Tuning a minibinder against a DUF922 protein

The target is a DUF922 domain-containing protein from Flavobacteriaceae, possibly just one domain of it. Its binding site is the edge of a long beta strand, flanked by helices.

Target sequence: MKLFGIPILLFVFFFSSESDPVKINWDENKKLTWSDFKAQPSEGADYVASTSSGISFSYSYKLLEEKLTYDFTVQSYFYPEESWYKEAYVSEYILKHEQTHFDISELHARILRKRISEASFSKAIKKEMKAIYQKVEGERQTMQNLFDSESEHSKNKEKEYQWEQYVTKQLNVYESFK

Starting minibinder, 65 residues: DDDDDDDDDRRRRRFRRRRRGDQEEVEYEFEYVNEDGEITGLYGFITIMRYRLPAGSDDAARRRR

The two are predicted to dock like this:
């Protein structure tokens, strides 16, 4: 199977014999532990941990006799083989910081589910789905950046705790979209 | 029985990698095609963000032994 004339806009990748990446679903009853961070730490001294999480969004649609039907799935995932830590330099406090990054990803999975469920789609649903997705992803990036900058990468304890509480509260606001 | 992959549809993926300071974004956009290369109507996006934690000189975790 070869690439067909799909435009190469954002990335090019041929899916072949590679196995699916290992990933962990977000679970309110099972928080991350450092044993979930399975990648080899970088050799440099600049960083002590790295966390990878994000959103997987898929959908399908059918247009028959001007009737549009569609279905979608949104999940947030943590990626153990893309995440690492240096044991001598981390703690439960730092683990909570990494968990909050994952919680923000879940929050935006819930936001995306809500926005798609409330949208009215036309025959341009493919473009409309992409636009909704891109907007929510921009908002996720903004919140993730604010979390790190305001907490000063966990060094500002007051801001760190405020952010952890805020994200937990926002997850509760979007409870019906888990 | 068929000799093809045991999965459903084949996927084509496009990805973009952007690096910005302590962060890296990888975005996948994909659509599924059947064995004849026809689009099956299943589409998706995966966005993964990597957040790196800088070392801190006054962070007690950095001095753990």
């Amino acid at each position: 199977m070869k690439l067909f004339g799909i435009p190469i806009l954002l990335f090019v990748f041929f899916f072949s014999s590679e196995s699916d990446p290992v990933k962990i679903n977000w679970d309110e009853n099972k928080k991350l532990t450092w044993s979930d961070f399975k990648a080899q730490p970088s050799e440099g001294a600049d960083y002590v941990a790295s966390t990878s999480s994000g959103i997987s969004f898929s959908y399908s649609y059918k247009l028959l006799e001007e009737k549009l039907t569609y279905d979608f799935t949104v999940q947030s995932y943590f990626y153990p083989e893309e995440s690492w830590y240096k044991e001598a330099y981390v703690s439960e406090y730092i683990l909570k910081h990494e968990q909050t990054h994952f919680d923000i990803s879940e929050l935006h999975a819930r936001i995306l589910r809500k926005r798609i469920s409330e949208a009215s789609f036309s025959k341009a649903i493919k473009k409309e789905m992409k636009a909704i997705y891109q907007k929510v992803e921009g908002e996720r990036q903004t919140m993730q950046n604010l979390f790190d900058s305001e907490s000063e990468h966990s060094k500002n304890k007051e801001k760190e705790y405020q952010w952890e509480q805020y994200v937990t509260k926002q997850l509760n606001v979007y409870e019906s979209f888990k | 029985d068929d000799d093809d992959d045991d999965d459903d549809d084949r996927r084509r993926r496009r990805f973009r990698r952007r690096r910005r300071g302590d962060q890296e974004e990888v975005e996948y956009e994909f659509e599924y095609v059947n064995e004849d290369g026809e689009i099956t109507g299943l589409y998706g996006f995966i966005t993964i963000m990597r957040y790196r934690l800088p070392a801190g000189s006054d962070d007690a975790a950095r001095r753990r032994r």

The binder's third strand pairs with that edge through backbone hydrogen bonds, running from binder Y43 opposite target Y59 to binder L53 opposite target V48 and A49. Each step mutates the baseline, meaning the best design so far. All structures and changes in binding here are computed, not measured.

1. What does I39M+L53M do to complex formation? Prediction: it is essentially unaffected. Binder M53 keeps the leucine's backbone bonds and its contacts with target V48, A49, I94 and H153, adding H97, while binder M39 reaches target L63. Methionine seems an adequate hydrophobic substitute, but the starting design remains the baseline.

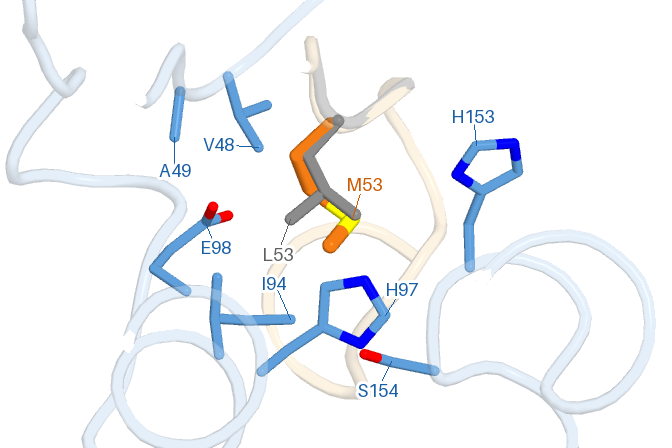
L53M near target V48, A49, I94, H97 and H153, with the old side chain gray, the new one orange and target residues blue. The close-ups each come from a single predicted structure, whose polar contacts are dashed; the text counts only contacts that most of the models share.

2. Does D22Y+P54Y bind better or worse than the baseline? Prediction: worse; binding drops. Binder D22 and P54 both rest against target Y47 and H153. Neither tyrosine keeps those contacts, and the binder docks differently, with its Y54 only grazing target S50. The rings may be too bulky here, though either mutation could be responsible.

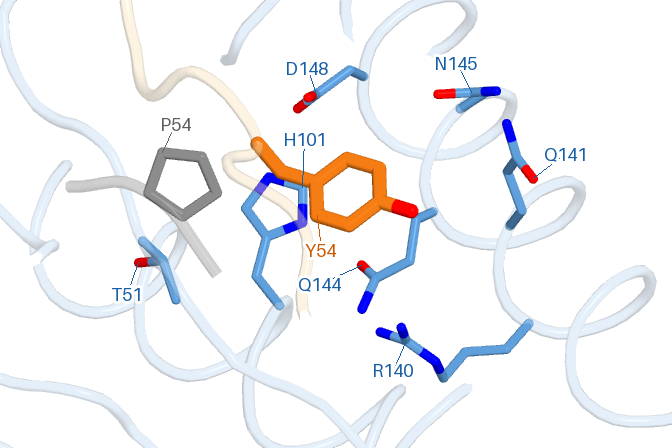
P54Y, with the binders overlaid, near target T51, H101, R140 and Q144.

3. Is Q23H better, worse or the same for binding? Prediction: the same. Binder H23 retains the glutamine's hydrogen bond to target N145, adds one to D148 and lies against both. A richer set of contacts need not make a better design.

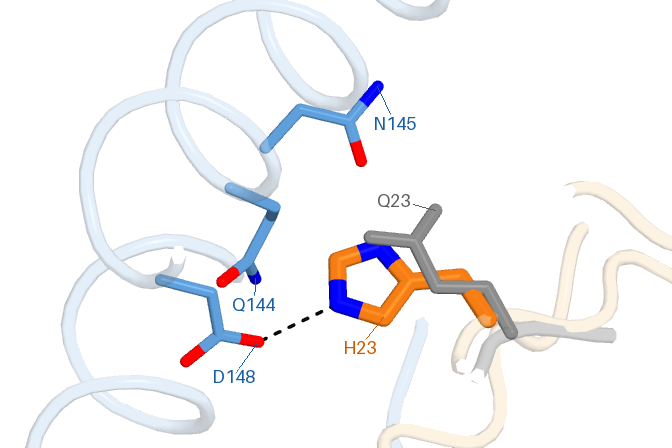
Q23H beside target Q144, N145 and D148.

4. Is R10Q+M49V a stronger binder? Prediction: no, it binds about as well. Binder position 10 has no lasting target contact either way. At binder position 49, valine preserves methionine's backbone bond to target S53 and its contact with Q141, so the shorter hydrophobic side chain appears sufficient.

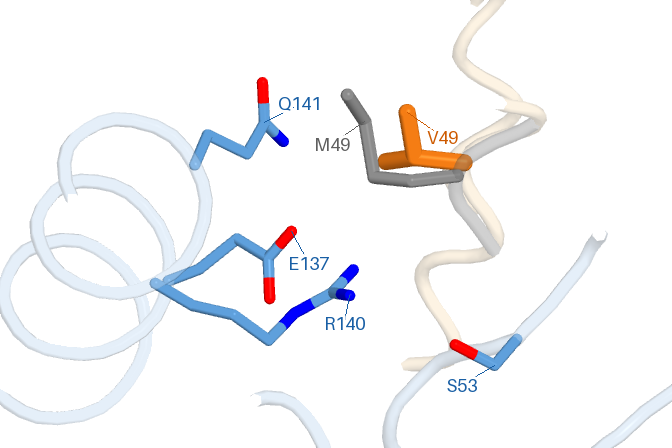
M49V with target S53, E137, R140 and Q141.

5. Does Y43I leave binding better or worse? Prediction: neither; it looks about equal. Isoleucine keeps the backbone bond to target Y59 and still nestles against Y59 and Y61. It gives up target K126, which binder I39 now touches. An aromatic ring seems dispensable in this baseline.

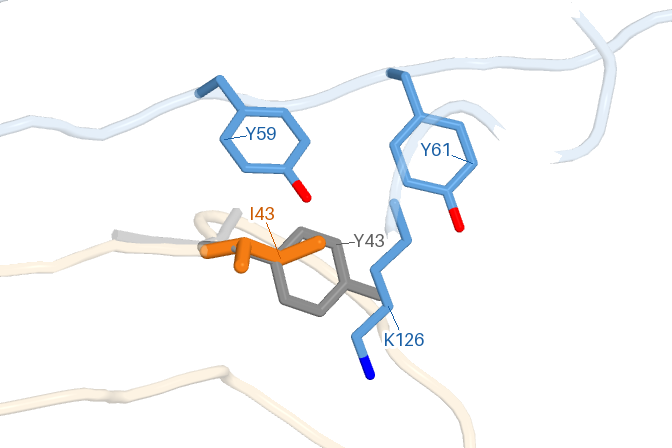
Y43I beside target Y59, Y61 and K126.

6. How does F15R+Y43R affect recognition of the target? Prediction: recognition looks essentially the same. Binder position 15 stays out of contact. Binder R43 loses target Y61 and brings a positive charge near target K126, yet holds the backbone bond and packing with Y59. Arginine's long hydrocarbon stem may partly replace the ring.

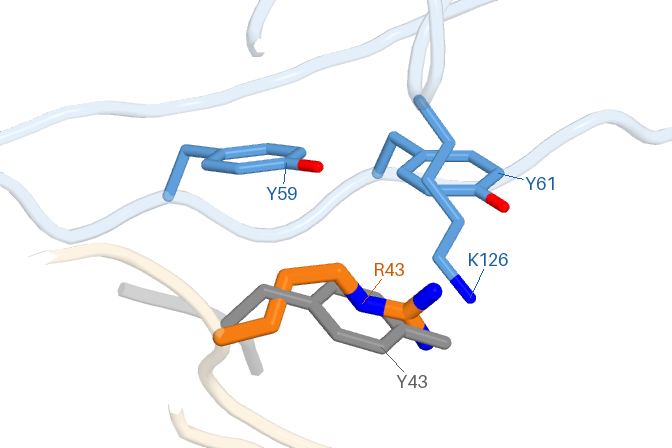
Y43R with target Y59, Y61 and K126.

7. What does R18H+E25W do to complex formation? Prediction: it changes little. Binder position 25 trades a hydrogen bond to target Q141 for packing against the same residue, and binder position 18 loses its faint touch there. The exchange appears roughly even.

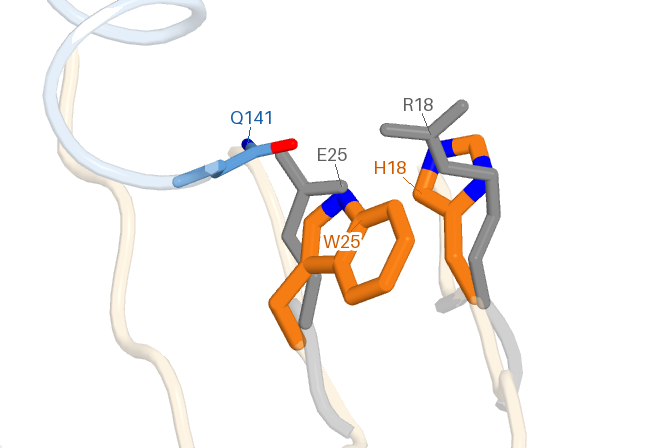
R18H+E25W shown with target Q141.

8. Does N34E+D36P bind better or worse than the baseline? Prediction: worse. Neither binder position holds a target contact before or after, so direct contacts do not explain the drop. The binder shifts, gaining a salt bridge from its R19 to target E43. Proline might distort the loop leading into the pairing strand, but its effect is not isolated.

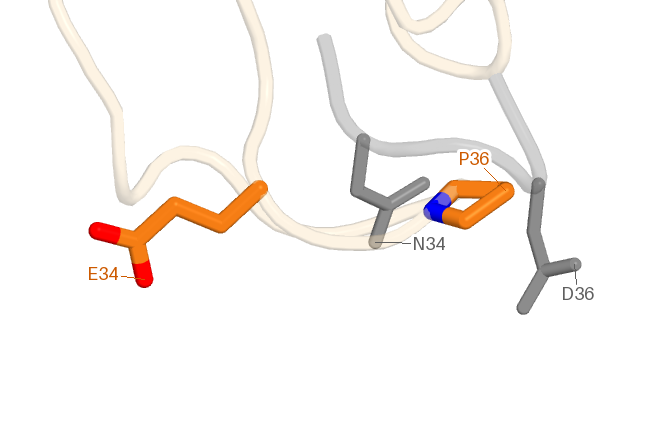
N34E+D36P, with the binders overlaid and no target residue near enough to draw.

9. Is Y51N+A61G better, worse or the same for binding? Prediction: better, and this becomes the baseline. Binder Y51 lies against target H101 and Q144. Asparagine gives up Q144 but adds a hydrogen bond to H101, keeping the backbone bond to target T51. Binder position 61 loses a marginal contact with target S91.

The binder also shifts: its D22 leaves target Y47, and its Q23 bonds to target Q141. A compact amide plausibly suits the histidine, although the two mutations cannot be credited separately.

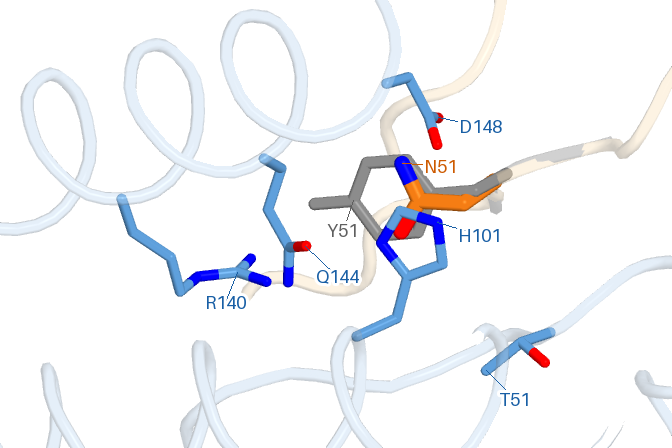
Y51N among target T51, H101, R140, Q144 and D148.

10. Is Y43V a stronger binder? Prediction: no, it is far weaker. In this baseline, binder Y43 touches target Y59, Y61 and K126 and also hydrogen-bonds to Y61. Valine retains only the Y59 interactions, and the binder shifts. Isoleucine and arginine are tolerated in steps 5 and 6, so valine may be too short, or this baseline may depend more on tyrosine.

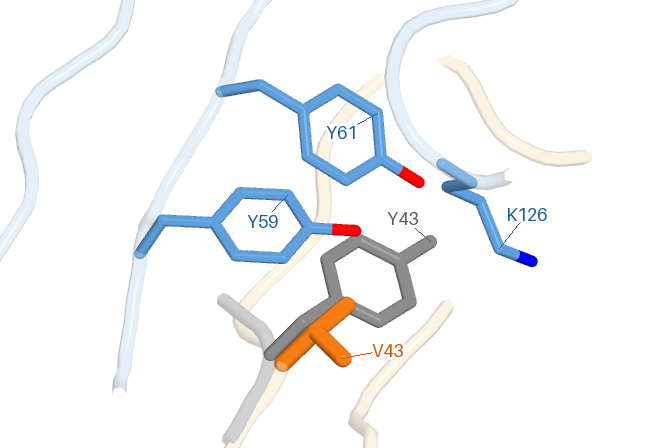
Y43V beside target Y59, Y61 and K126.

11. Does E31P leave binding better or worse? Prediction: neither; it looks about equal. Proline removes a hydrogen bond to target Y61 and a salt bridge with K126. New hydrogen bonds elsewhere, from binder E25 to target Y133 and from binder T40 to the backbone of target Y61, may compensate.

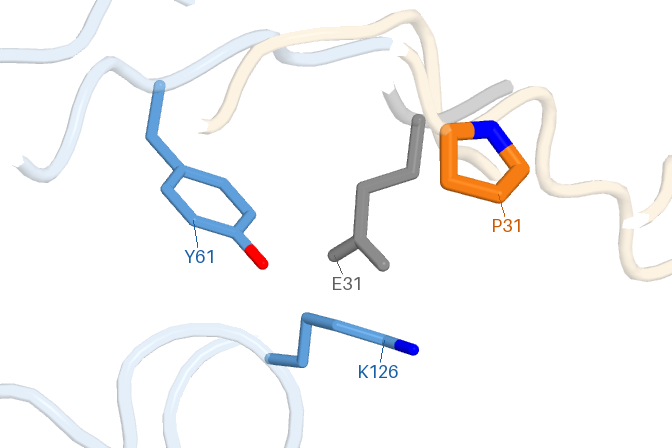
E31P with target Y61 and K126.

12. How does I39M+I48K affect recognition? Prediction: recognition suffers greatly. Binder position 39 loses target L63, moving its backbone bond to Y61. Binder position 48 exchanges packing against target S52 and Y79 for a salt bridge with E82, and the binder sits in a different arrangement. Since I39M is tolerated in step 1, lysine is the likelier cause, though that comparison involves another baseline and partner mutation.

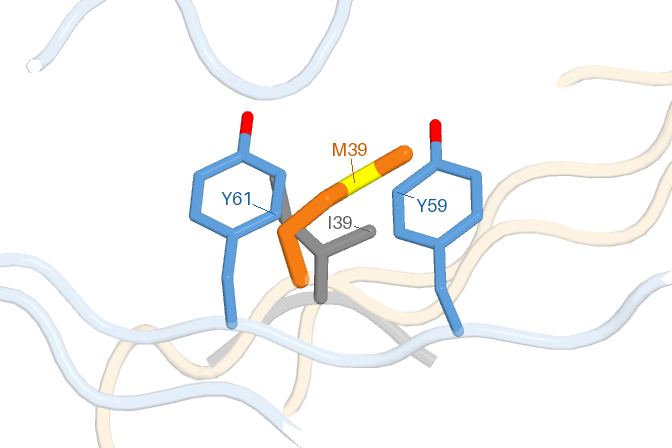
I39M, with the binders overlaid, near target Y59 and Y61.

13. What does E35F do to complex formation? Prediction: it is about unchanged. Neither glutamate nor phenylalanine at this binder loop position engages the target consistently, which probably explains why such different chemistry matters so little.

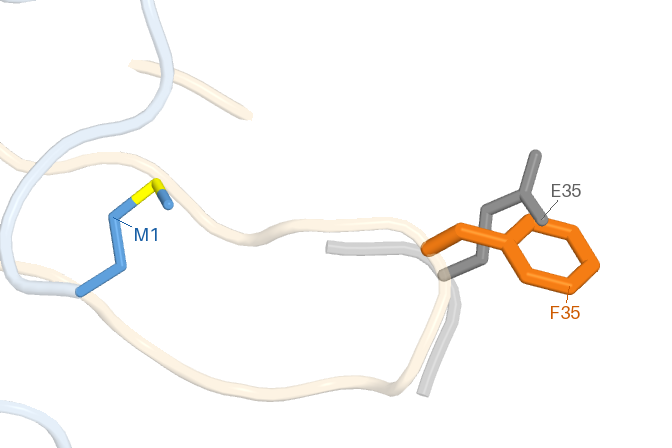
E35F shown with target M1.

14. Does D58E bind better or worse than the baseline? Prediction: neither, it is about the same. Binder D58, in a loop, touches target Y93 and I94 and forms a salt bridge with K157. The longer glutamate touches target Y89 and I94 without that bridge, suggesting the charge pair is not essential.

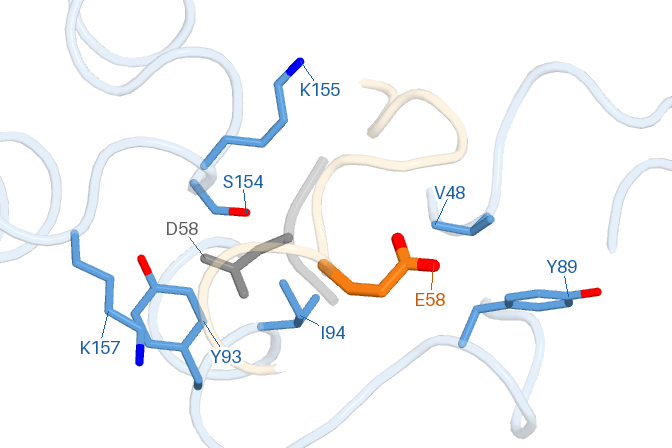
D58E near target Y89, Y93, I94 and K157.

15. Is A55V better, worse or the same for binding? Prediction: the same. Just past the pairing strand, binder A55 makes a backbone bond to target D46. Valine leans against D46 instead as the binder shifts, and that packing may offset the lost bond.

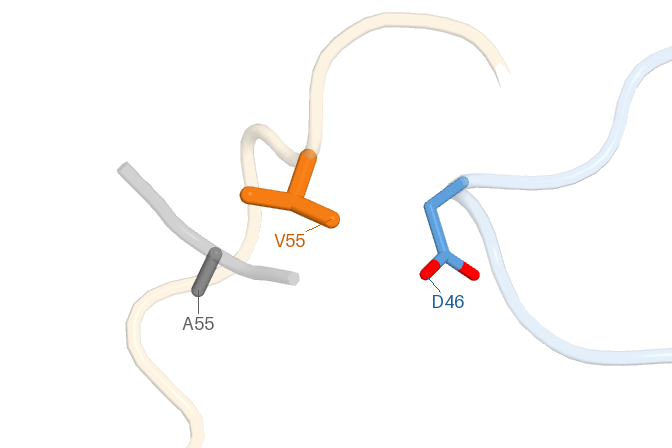
A55V, with the binders overlaid, beside target D46.

16. Is M49T+L53N a stronger binder? Prediction: no, it is much weaker. Both binder positions lose their backbone pairing, and the binder docks differently. Its T49 only brushes target S56, while its N53 abandons target V48, A49, I94 and H153. Hydrophobic replacements are tolerated in steps 1 and 4, so added polarity at one or both positions is a likely cause.

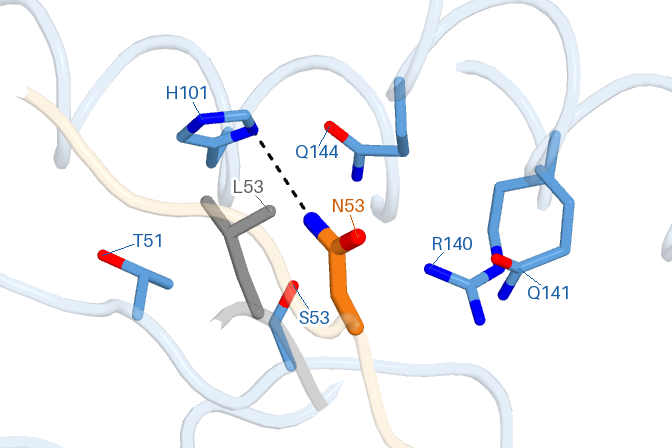
L53N, with the binders overlaid, near target T51, S53, H101 and Q144.

17. Does G44K leave binding better or worse? Prediction: better, and the mutation is kept. Binder G44, in the pairing strand, only skims target F57 and S58, whereas lysine rests against target F15. Neighbouring binder F45 gains target Y59 and loses K130. Lysine forms no salt bridge, so the benefit may come from its hydrocarbon stem, or from steadying the strand by replacing flexible glycine.

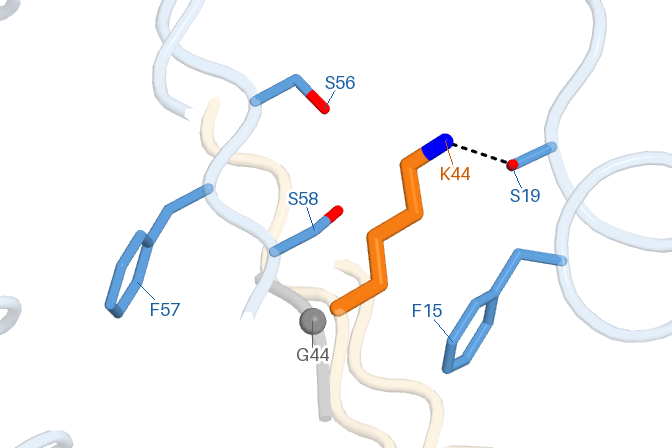
G44K among target F15, S19, S56, F57 and S58.

The best design overall is G44K+Y51N+A61G, carrying forward steps 9 and 17. It is predicted to bind far better than the starting design, and its interface is modelled with confidence.

Final sequence: DDDDDDDDDRRRRRFRRRRRGDQEEVEYEFEYVNEDGEITGLYKFITIMRNRLPAGSDDAGRRRR

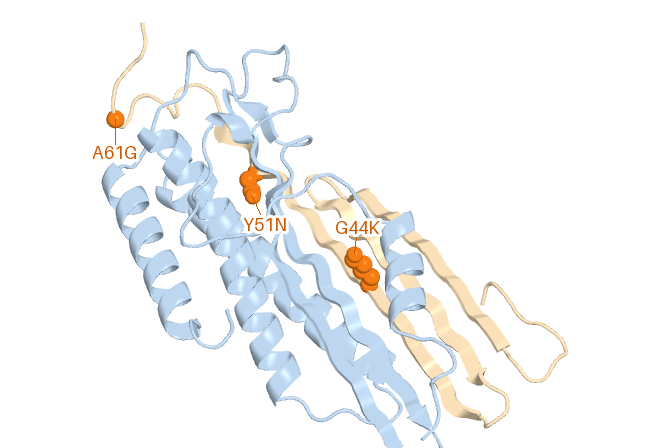
The final complex, with the target pale blue, the binder pale orange and the side chains changed by G44K+Y51N+A61G as orange spheres.

What does this target want from a binder? The predictions favour a long strand, binder positions 39 to 53, paired backbone to backbone with the target from L63 to V48. At binder position 43 they favour enough reach to lie along target Y59 and its neighbours: tyrosine serves, with isoleucine and arginine tolerated in the starting background. Lysine is preferred to glycine at binder position 44, next to target F15. Binder F45 and T47 meet target Y133, though alternatives there are untested.

Further along the binder, the predictions favour hydrophobic side chains: isoleucine at 48, methionine or valine at 49, and leucine or methionine at 53. Between them, asparagine at 51 offers a hydrogen bond to target H101, with its benefit seen only alongside A61G.

The predictions argue most strongly against valine at binder position 43 and against the pairs that put charged or polar residues at 48, 49 and 53. They also disfavour D22Y+P54Y and N34E+D36P. Extra contacts or a new salt bridge do not reliably improve computed binding, so keeping the strand pairing and its hydrophobic packing intact comes first.